The starting design is a nanobody (VHH) of 119 residues that the modelling cannot place with confidence on its target, a DUF5655 domain-containing protein from Agathobaculum. All structures and binding changes described here are computed, not measured in the lab.

Target sequence: MPDFTNIDAMQFFDCRPRELALYQDFERKVCAACPDTHIRVQKTQITFANRHGFAFVSLPRRKVQQPTIVVSFGLSYRVDSPRIWVATEPYPNRWTHHMLVSDETQLDDELMGWIKEAAAFAAAK

Starting nanobody: DVQLVESGGGLVQAGGSLRLSCAASGFTDNDYASYWGRQAPGKGREWVSGIGWDGSDIAYASSVKGRFTISRDNAKNTLYLQMNNLKPEDTALYYCARFGGGPRRPLYWGQGTQVTVSS

Modelled complex:
């Protein structure tokens, strides 16, 4: 029986094929950029981890006009970019960034650069 | 009770086309998205395409975009995948999947139909 992230991701994105497609592109790119990644599909988020979680995918809290996923990642500093919707500092020098993704072109080299930094930060913990 | 049966697979030369069908029975509603997935020998399952219950919200994996077309006919409870310009790397067992109604929305999938693309 399949016990794949794809099956769990299909259930996580039930009735949301556009969001699933965005997620699958993100997953592919993260796994290519960060080969030591394992993925855990949870009730309200999908976690990308090495020694610790470094990136996360969730759904927006409220309905939005177009298919959208929320990409989140943790760095030791705050990214100064209009692409970051919300950044919070739950602990000193630990910044969680949230970014809305509604189009495949937003899964670009800049985002992957931040994800690679997040993976390195998580691996050093 | 519920059943998904795929058909239309076969052996085809590279560059060729196939049309897959997935007949659904035993479901009490059509209000759920439906999907095509595939599994190549020695590889994990790959999501291929999805379509919303009303035929909207169509999405494709990047590896098949522009070559494959998903559609559905709710009057016939049938999901389709038109596959054009087939490549040897498309060789896989193709299966359809959909969620059912009720609590926790169980995921159902069929046994699959084999597509083999020769070079």
């Amino acid at each position: 029986m399949p016990d794949f992230t794809n099956i769990d991701a299909m259930q996580f994105f039930d009735c949301r094929p556009r969001e699933l497609a965005l997620y699958q592109d993100f997953e592919r790119k993260v796994c290519a950029a960060c080969p030591d990644t394992h993925i855990r599909v949870q009730k309200t988020q999908i976690t990308f981890a090495n020694r610790h979680g470094f990136a996360f995918v969730s759904l927006p809290r409220r309905k939005v006009q177009q298919p959208t996923i929320v990409v989140s990642f943790g760095l030791s500093y705050r990214v100064d970019s209009p692409r970051i919707w919300v950044a919070t500092e739950p602990y000193p020098n630990r910044w969680t960034h949230h970014m809305l993704v509604s189009d495949e072109t937003q899964l670009d080299d800049e985002l992957m650069g931040w994800i690679k930094e997040a993976a390195a930060f998580a691996a050093a913990k | 009770d519920v059943q998904l049966v795929e058909s239309g697979g076969g052996l085809v030369q590279a560059g060729g086309s196939l049309r897959l069908s997935c007949a659904a029975s035993g479901f009490t509603d059509n209000d759920y998205a439906s999907y095509w997935g595939r599994q190549a020998p020695g590889k994990g399952r790959e999501w291929v395409s999805g379509i919303g219950w009303d035929g909207s919200d169509i999405a494709y994996a990047s590896s098949v975009k522009g070559r494959f077309t998903i559609s559905r006919d709710n009057a016939k409870n049938t999901l389709y995948l038109q596959m054009n310009n087939l490549k040897p790397e498309d060789t896989a067992l193709y299966y359809c999947a959909r969620f059912g109604g009720g609590p926790r929305r169980p995921l159902y999938w069929g046994q699959g139909t084999q597509v083999t693309v020769s070079s």

Residues are numbered sequentially along each chain, not by an antibody scheme. Every mutation is in the nanobody, whose three binding loops are called CDRs. Each variant is built on the running best and compared with it.

## Variant 1: G52T

What happens when G52T gives a CDR2 glycine a small, branched side chain?

Prediction: The modelled interface improves. The nanobody now takes a defined position, with its Thr52 against target Pro17. Threonine probably offers the proline ring a surface that glycine lacks, and may also stiffen the loop. G52T is carried forward.

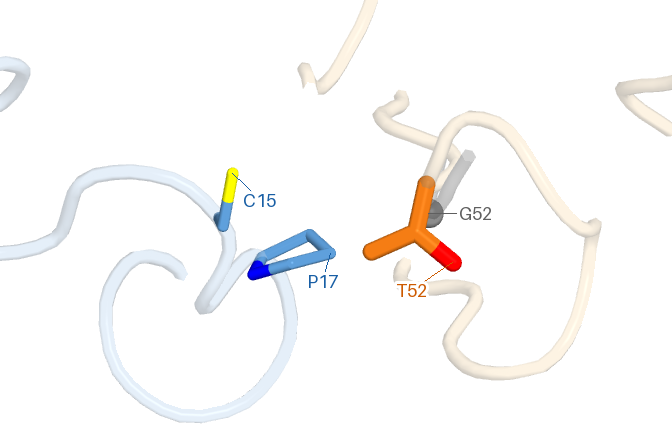
G52T beside target Cys15 and Pro17, with the old side chain in gray, the new one in orange and target residues in blue. Each close-up shows one of several predicted models, with close polar atoms joined by dashes; the text counts only contacts that most of the models share.

## Variant 2: Y35I and R105H

How does the nanobody fare with Y35I in CDR1 and R105H in CDR3?

Prediction: It is a far poorer predicted binder. In the running best, binder Tyr35 lies against target Phe4 and Met10, and binder Arg105 forms a salt bridge with target Asp14. The variant has no reliable placement. Histidine, shorter and mostly uncharged, is unlikely to keep that bridge, but either mutation could be responsible. Neither is kept.

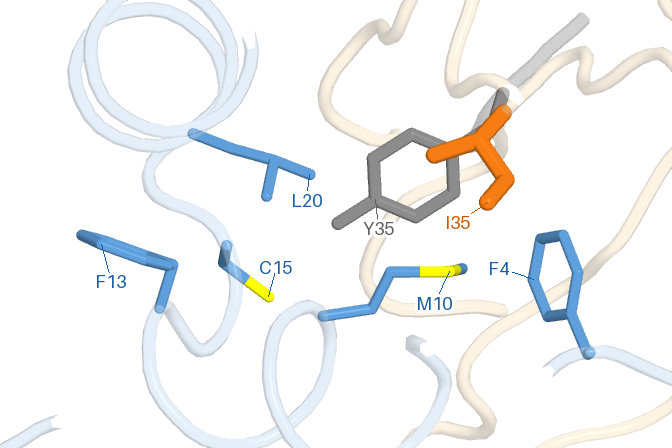
Y35I with target Phe4, Met10, Phe13, Cys15 and Leu20.

## Variant 3: I58V and F99Y

What follows from I58V in CDR2 together with F99Y in CDR3?

Prediction: Predicted affinity is much lower, and the binding position becomes uncertain. Binder Ile58 has no consistent contact to lose, whereas binder Phe99 rests on target Met10 and Gln11. That makes tyrosine's added hydroxyl a plausible cause, though it is not tested alone. The running best stands.

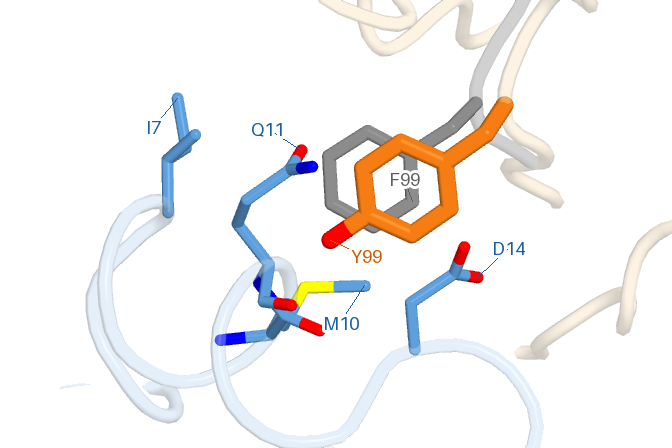
F99Y with target Ile7, Met10, Gln11 and Asp14.

## Variant 4: I58V and A59S

What if I58V is paired with its CDR2 neighbour A59S?

Prediction: The pair is predicted to destabilize the complex severely. Binder Ala59 sits against target Pro17 and Arg18 beforehand, and no clear arrangement emerges afterwards. A polar serine may suit that spot poorly, but I58V, shared with the previous variant, could also be at fault. Both are dropped.

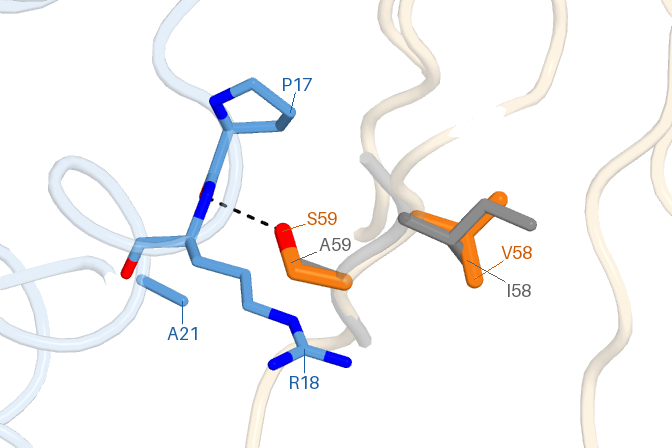
A59S and I58V near target Pro17, Arg18 and Ala21.

## Variant 5: Y35Q and I58W

What is the effect of removing a CDR1 ring with Y35Q and adding one to CDR2 with I58W?

Prediction: Together they are expected to enhance affinity. Binder Gln35 keeps the contact with target Met10 but gives up target Phe4, while binder Trp58 grazes target Pro17 and Arg18. Elsewhere, binder Trp47 gains a backbone hydrogen bond to target Gln24, and binder Asp57 a salt bridge with target Arg18. The benefit may come from these new polar links. Both mutations join the running best.

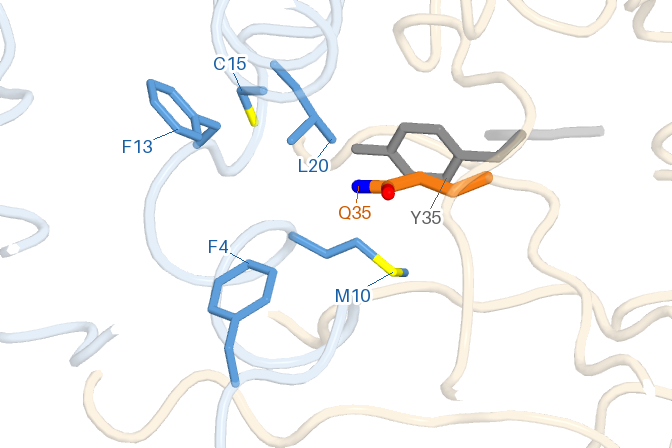
Y35Q with target Phe4, Met10, Phe13, Cys15 and Leu20.

## Variant 6: G50P and T52E

How does CDR2 respond to G50P and T52E?

Prediction: The modelled interface deteriorates sharply. Binder Gly50 and Thr52 both meet target Pro17, the glycine only lightly, and the variant cannot be placed reliably. Proline may distort the backbone, or glutamate may bring an unpaired charge against a nonpolar ring. Neither is retained.

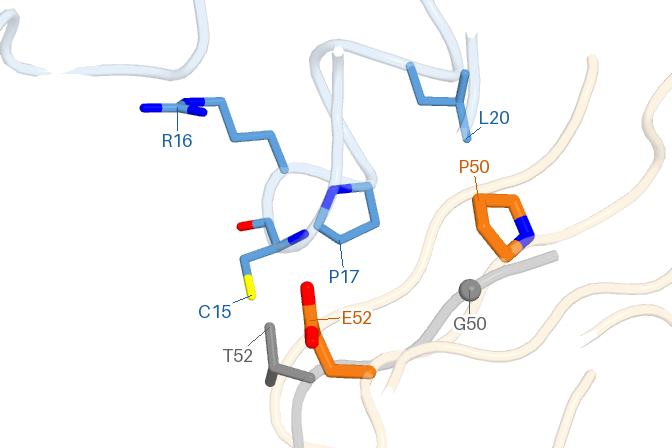
T52E and G50P with target Cys15, Arg16, Pro17 and Leu20.

## Variant 7: Y32W and G50Y

What do larger aromatic side chains do, with Y32W in CDR1 and G50Y in CDR2?

Prediction: They are expected to reduce affinity greatly. In the running best, binder Tyr32 brushes target Asp14 and Cys15, and binder Gly50 just reaches target Pro17. The variant loses its defined position, perhaps because one of the rings lacks room, and is set aside.

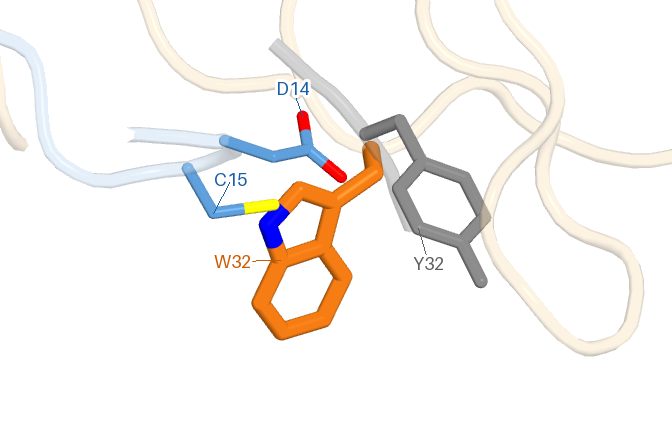
Y32W laid onto the earlier design's pose, beside target Asp14 and Cys15.

## Variant 8: A59I and L107F

How do A59I in CDR2 and L107F in CDR3 affect the complex?

Prediction: Predicted affinity is far lower. Binder Ala59 ordinarily lies against target Pro17 and Arg18, and binder Leu107 against target Ile7, but the variant yields no trustworthy arrangement. Both replacements remain hydrophobic, so size or shape is the likelier problem. The running best is unchanged.

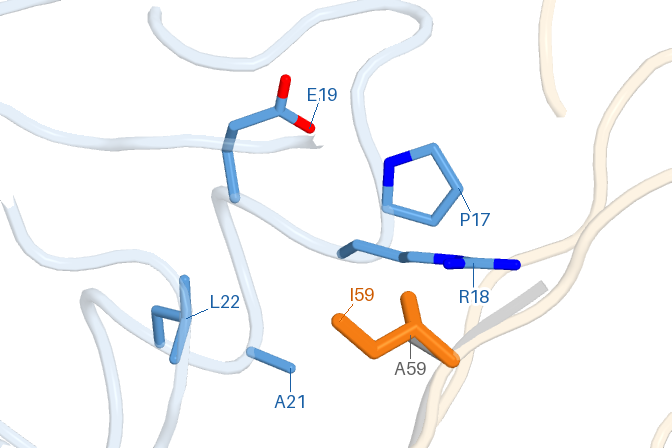
A59I laid onto the earlier design's pose, with target Pro17, Arg18, Glu19, Ala21 and Leu22.

## Variant 9: D31Y and Q35L

What happens when D31Y and Q35L make CDR1 less polar?

Prediction: The result is a poorer predicted binder, and it is not kept. Binder Tyr31 loses the aspartate's faint contact with target Cys15, while binder Leu35 still meets target Met10. Binder Asp57, Phe99 and Leu107 lose their packing against target Pro17, Met10 and Ile7, respectively, which suggests a loosening beyond the mutated loop.

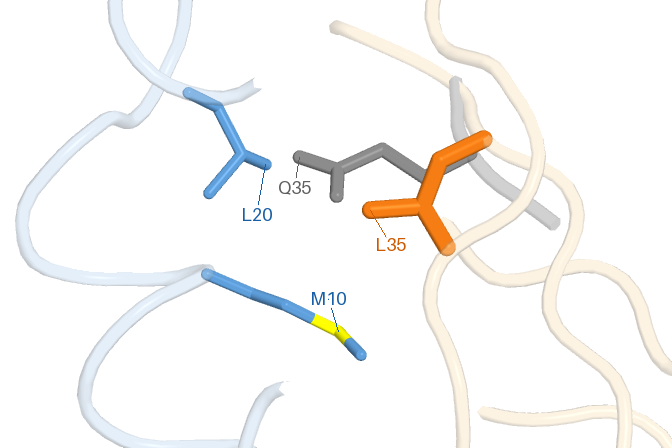
Q35L with target Met10 and Leu20.

## Variant 10: G50T and F99L

What comes of combining G50T in CDR2 with F99L in CDR3?

Prediction: The modelled interface deteriorates. Binder Thr50 meets target Pro17 more fully than glycine does, but binder Leu99 loses target Met10 while keeping target Gln11 and Asp14. Binder Trp47 trades its hydrogen bond to target Gln24 for packing, and binder Ala59 parts from target Arg18. The losses appear to outweigh the gains, and both mutations are dropped.

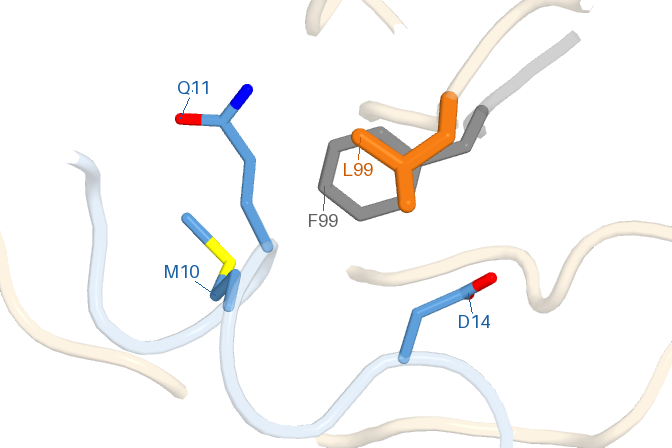
F99L with target Met10, Gln11 and Asp14.

## Variant 11: T52G

With Gln35 and Trp58 now in the binder, what does reverting with T52G do?

Prediction: This single mutation is predicted to destabilize the complex greatly. Without the threonine that rests on target Pro17, the nanobody again has no dependable position. This agrees with variant 1 and suggests that binder position 52 needs a side chain. Threonine stays in the running best.

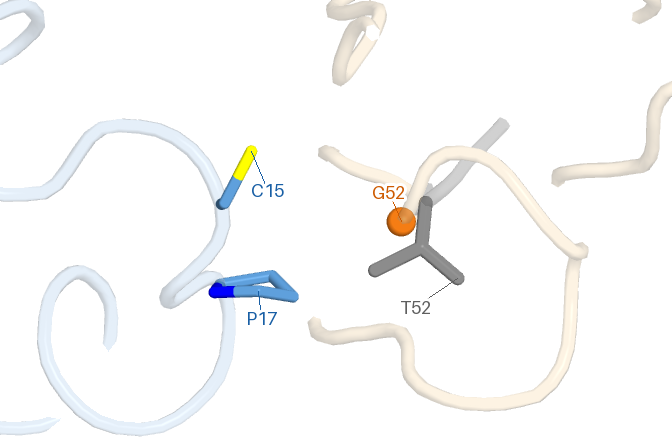
T52G beside target Cys15 and Pro17.

## Variant 12: A33H and A59I

What if two alanines grow, through A33H in CDR1 and A59I in CDR2?

Prediction: A large drop in affinity is expected. Binder Ala33 skims target Asp14 and Cys15, and binder Ala59 meets target Pro17 and Arg18. Replacing them leaves the placement unresolved. Both variants containing A59I fare badly, hinting at tight space there, although neither isolates it. The alanines remain.

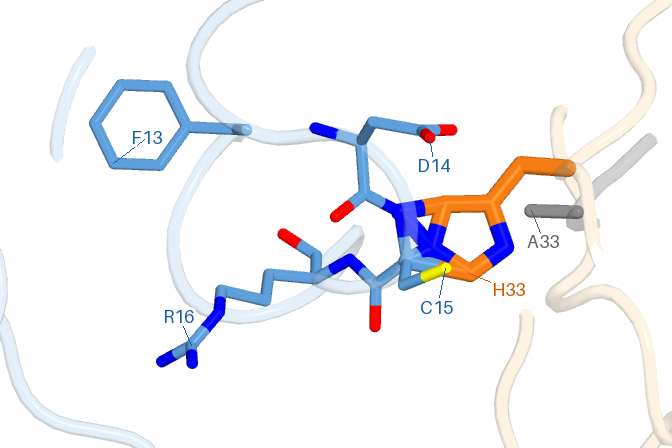
A33H with target Phe13, Asp14, Cys15 and Arg16.

## Variant 13: Y32L and W58Y

How do Y32L in CDR1 and W58Y in CDR2 compare with the running best?

Prediction: Predicted affinity is about the same. Binder Leu32 gives up the tyrosine's light touch on target Asp14 and Cys15, and binder Tyr58 grazes target Pro17 and Arg18 much as tryptophan does. These marginal contacts seem to tolerate some variation. Neither mutation is adopted.

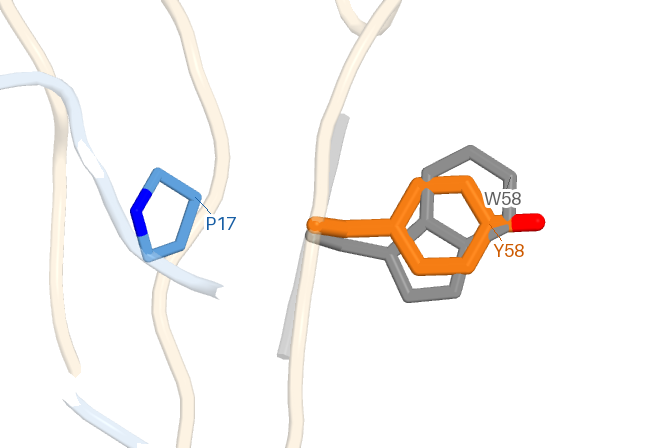
W58Y beside target Pro17.

## Variant 14: T52Y and F99N

What results when T52Y adds a ring to CDR2 and F99N takes one from CDR3?

Prediction: This is a better predicted binder. Binder Tyr52 lies against target Cys15, in place of threonine's contact with target Pro17. Binder Asn99 keeps target Asp14 but loses target Met10 and Gln11, and binder Trp47 gains packing on target Gln24. The tyrosine may compensate for the smaller CDR3 footprint, but the effects cannot be separated. Both mutations are carried forward.

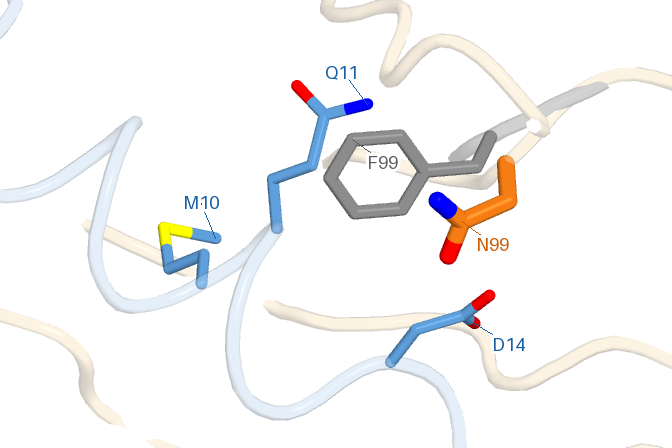
F99N with target Met10, Gln11 and Asp14.

## Variant 15: D57N and N99F

What happens when D57N removes a CDR2 charge and N99F restores the CDR3 phenylalanine?

Prediction: The pair is predicted to stabilize the complex, and becomes part of the running best. Binder Asn57 gives up the salt bridge with target Arg18, hydrogen bonds to that residue's backbone and to target Glu19, and lies along target Arg16 and Pro17. An amide can donate hydrogen bonds, so it plausibly suits a nearby glutamate better than aspartate does. Binder Phe99 regains target Met10 and Gln11.

The nanobody also shifts. Its Trp47 and Ser62 lose hydrogen bonds to target Gln24 and Asp25, respectively, and its Lys65 approaches the similarly charged target Arg18. Either mutation, or both, could account for the net gain.

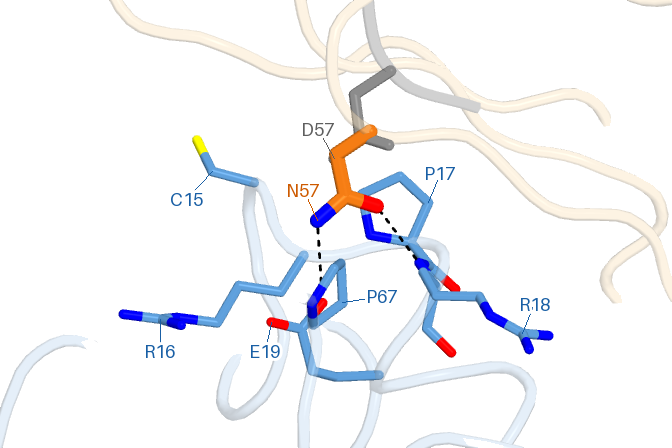
D57N with target Cys15, Arg16, Pro17, Arg18, Glu19 and Pro67.

## Variant 16: Y32R and R105Y

What if tyrosine and arginine trade places, with Y32R in CDR1 and R105Y in CDR3?

Prediction: Predicted affinity is lower. Binder Arg32 replaces a slight contact with target Cys15 by a salt bridge with target Asp14. Binder Tyr105 loses the original bridge to that aspartate and meets target Gln11 instead. The charge pair may work better from CDR3, where arginine also provides packing. The swap is not kept.

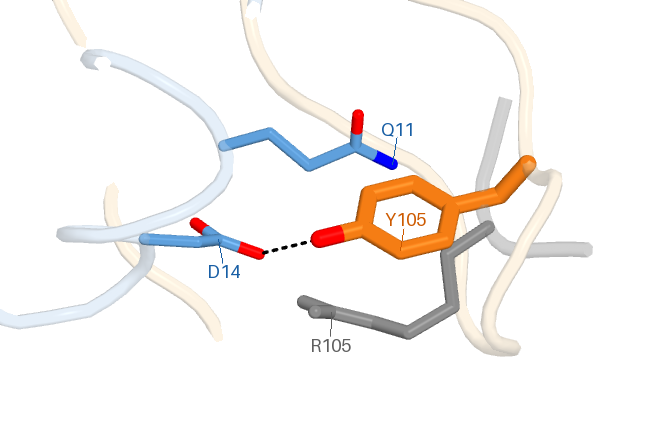
R105Y with target Gln11 and Asp14.

## Variant 17: Q35Y and Y52N

How does the design respond to Q35Y in CDR1 and Y52N in CDR2?

Prediction: The mutations are expected to reduce affinity. Binder Gln35 only brushes target Met10, Asp14 and Leu20, whereas Tyr35 in its place rests on target Phe4 and Met10. Binder Asn52 still meets target Cys15, but binder Phe99 loses target Asp14. The added ring may displace CDR3, or asparagine may cover less surface; the contacts do not settle it. The running best holds.

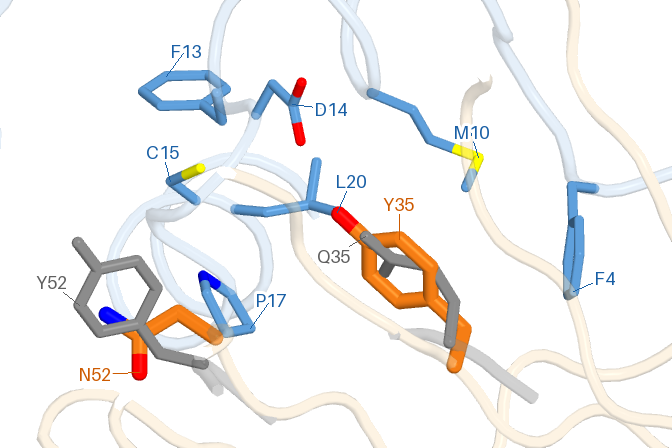
Q35Y and Y52N with target residues including Phe4, Met10, Asp14 and Cys15.

## Variant 18: Y32M and F99K

What follows when Y32M in CDR1 and F99K in CDR3 replace rings with flexible chains?

Prediction: The variant is a much poorer predicted binder and is discarded. Binder Tyr32 only skims target Cys15, while binder Phe99 spans target Met10, Gln11 and Asp14. With both replaced, no convincing placement remains. The cost of partly burying lysine's charge is a possible cause.

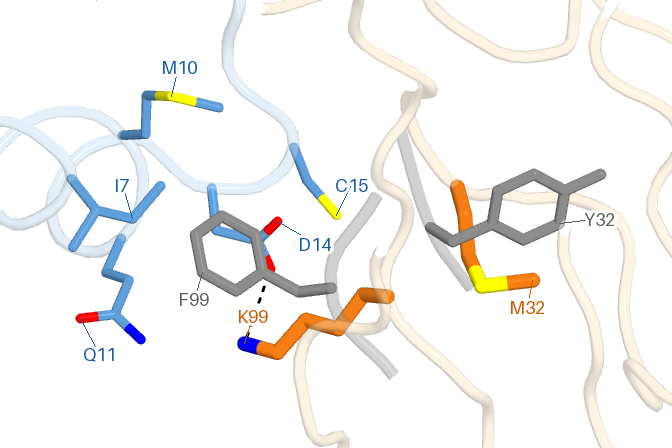
F99K and Y32M with target Ile7, Met10, Gln11, Asp14 and Cys15.

## What this target wants from a binder

The best design overall is variant 15, a far better predicted binder than the start, with a confidently modelled interface. It differs from the start by Y35Q, G52Y, D57N and I58W.

Final nanobody: DVQLVESGGGLVQAGGSLRLSCAASGFTDNDYASQWGRQAPGKGREWVSGIYWDGSNWAYASSVKGRFTISRDNAKNTLYLQMNNLKPEDTALYYCARFGGGPRRPLYWGQGTQVTVSS

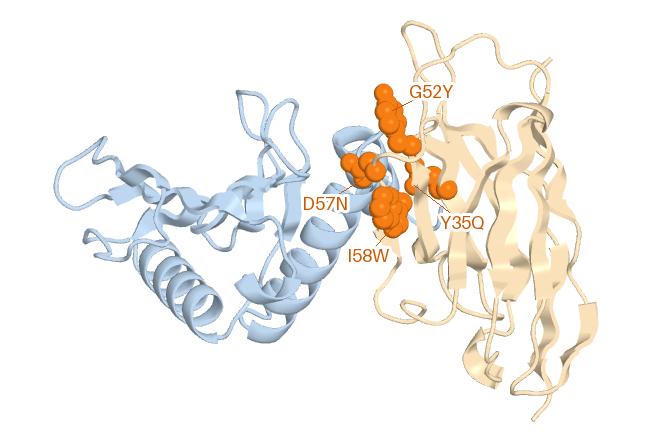
The whole final complex, with the target in pale blue, the binder in pale orange and side chains that differ from the start as orange spheres.

The predictions favor a binder that covers the target from Met10 to Ala21. In CDR3, they favor Arg105 paired with target Asp14, and Phe99 across target Met10, Gln11 and Asp14, although asparagine at binder position 99 also appears in an improved variant. In CDR2, they favor Asn57 hydrogen bonding to target Glu19 and the backbone of target Arg18. Position 52 of the binder, the only one tested alone, calls for a side chain that packs, such as threonine on target Pro17 or tyrosine on target Cys15.

Around this core, the best design keeps glutamine at position 35 and small alanines at 33 and 59, which meet target Cys15 and Arg18, respectively. Its framework contributes too, with Arg45 on target Pro2, Trp47 on target Leu20 and Ala21, and Lys65 in a salt bridge with target Glu104.

The predictions argue most clearly against glycine at binder position 52. More tentatively, since these mutations come in pairs, they disfavor enlarging binder positions 33, 50 and 59, placing glutamate at 52 or lysine or tyrosine at 99, and giving up the arginine at 105.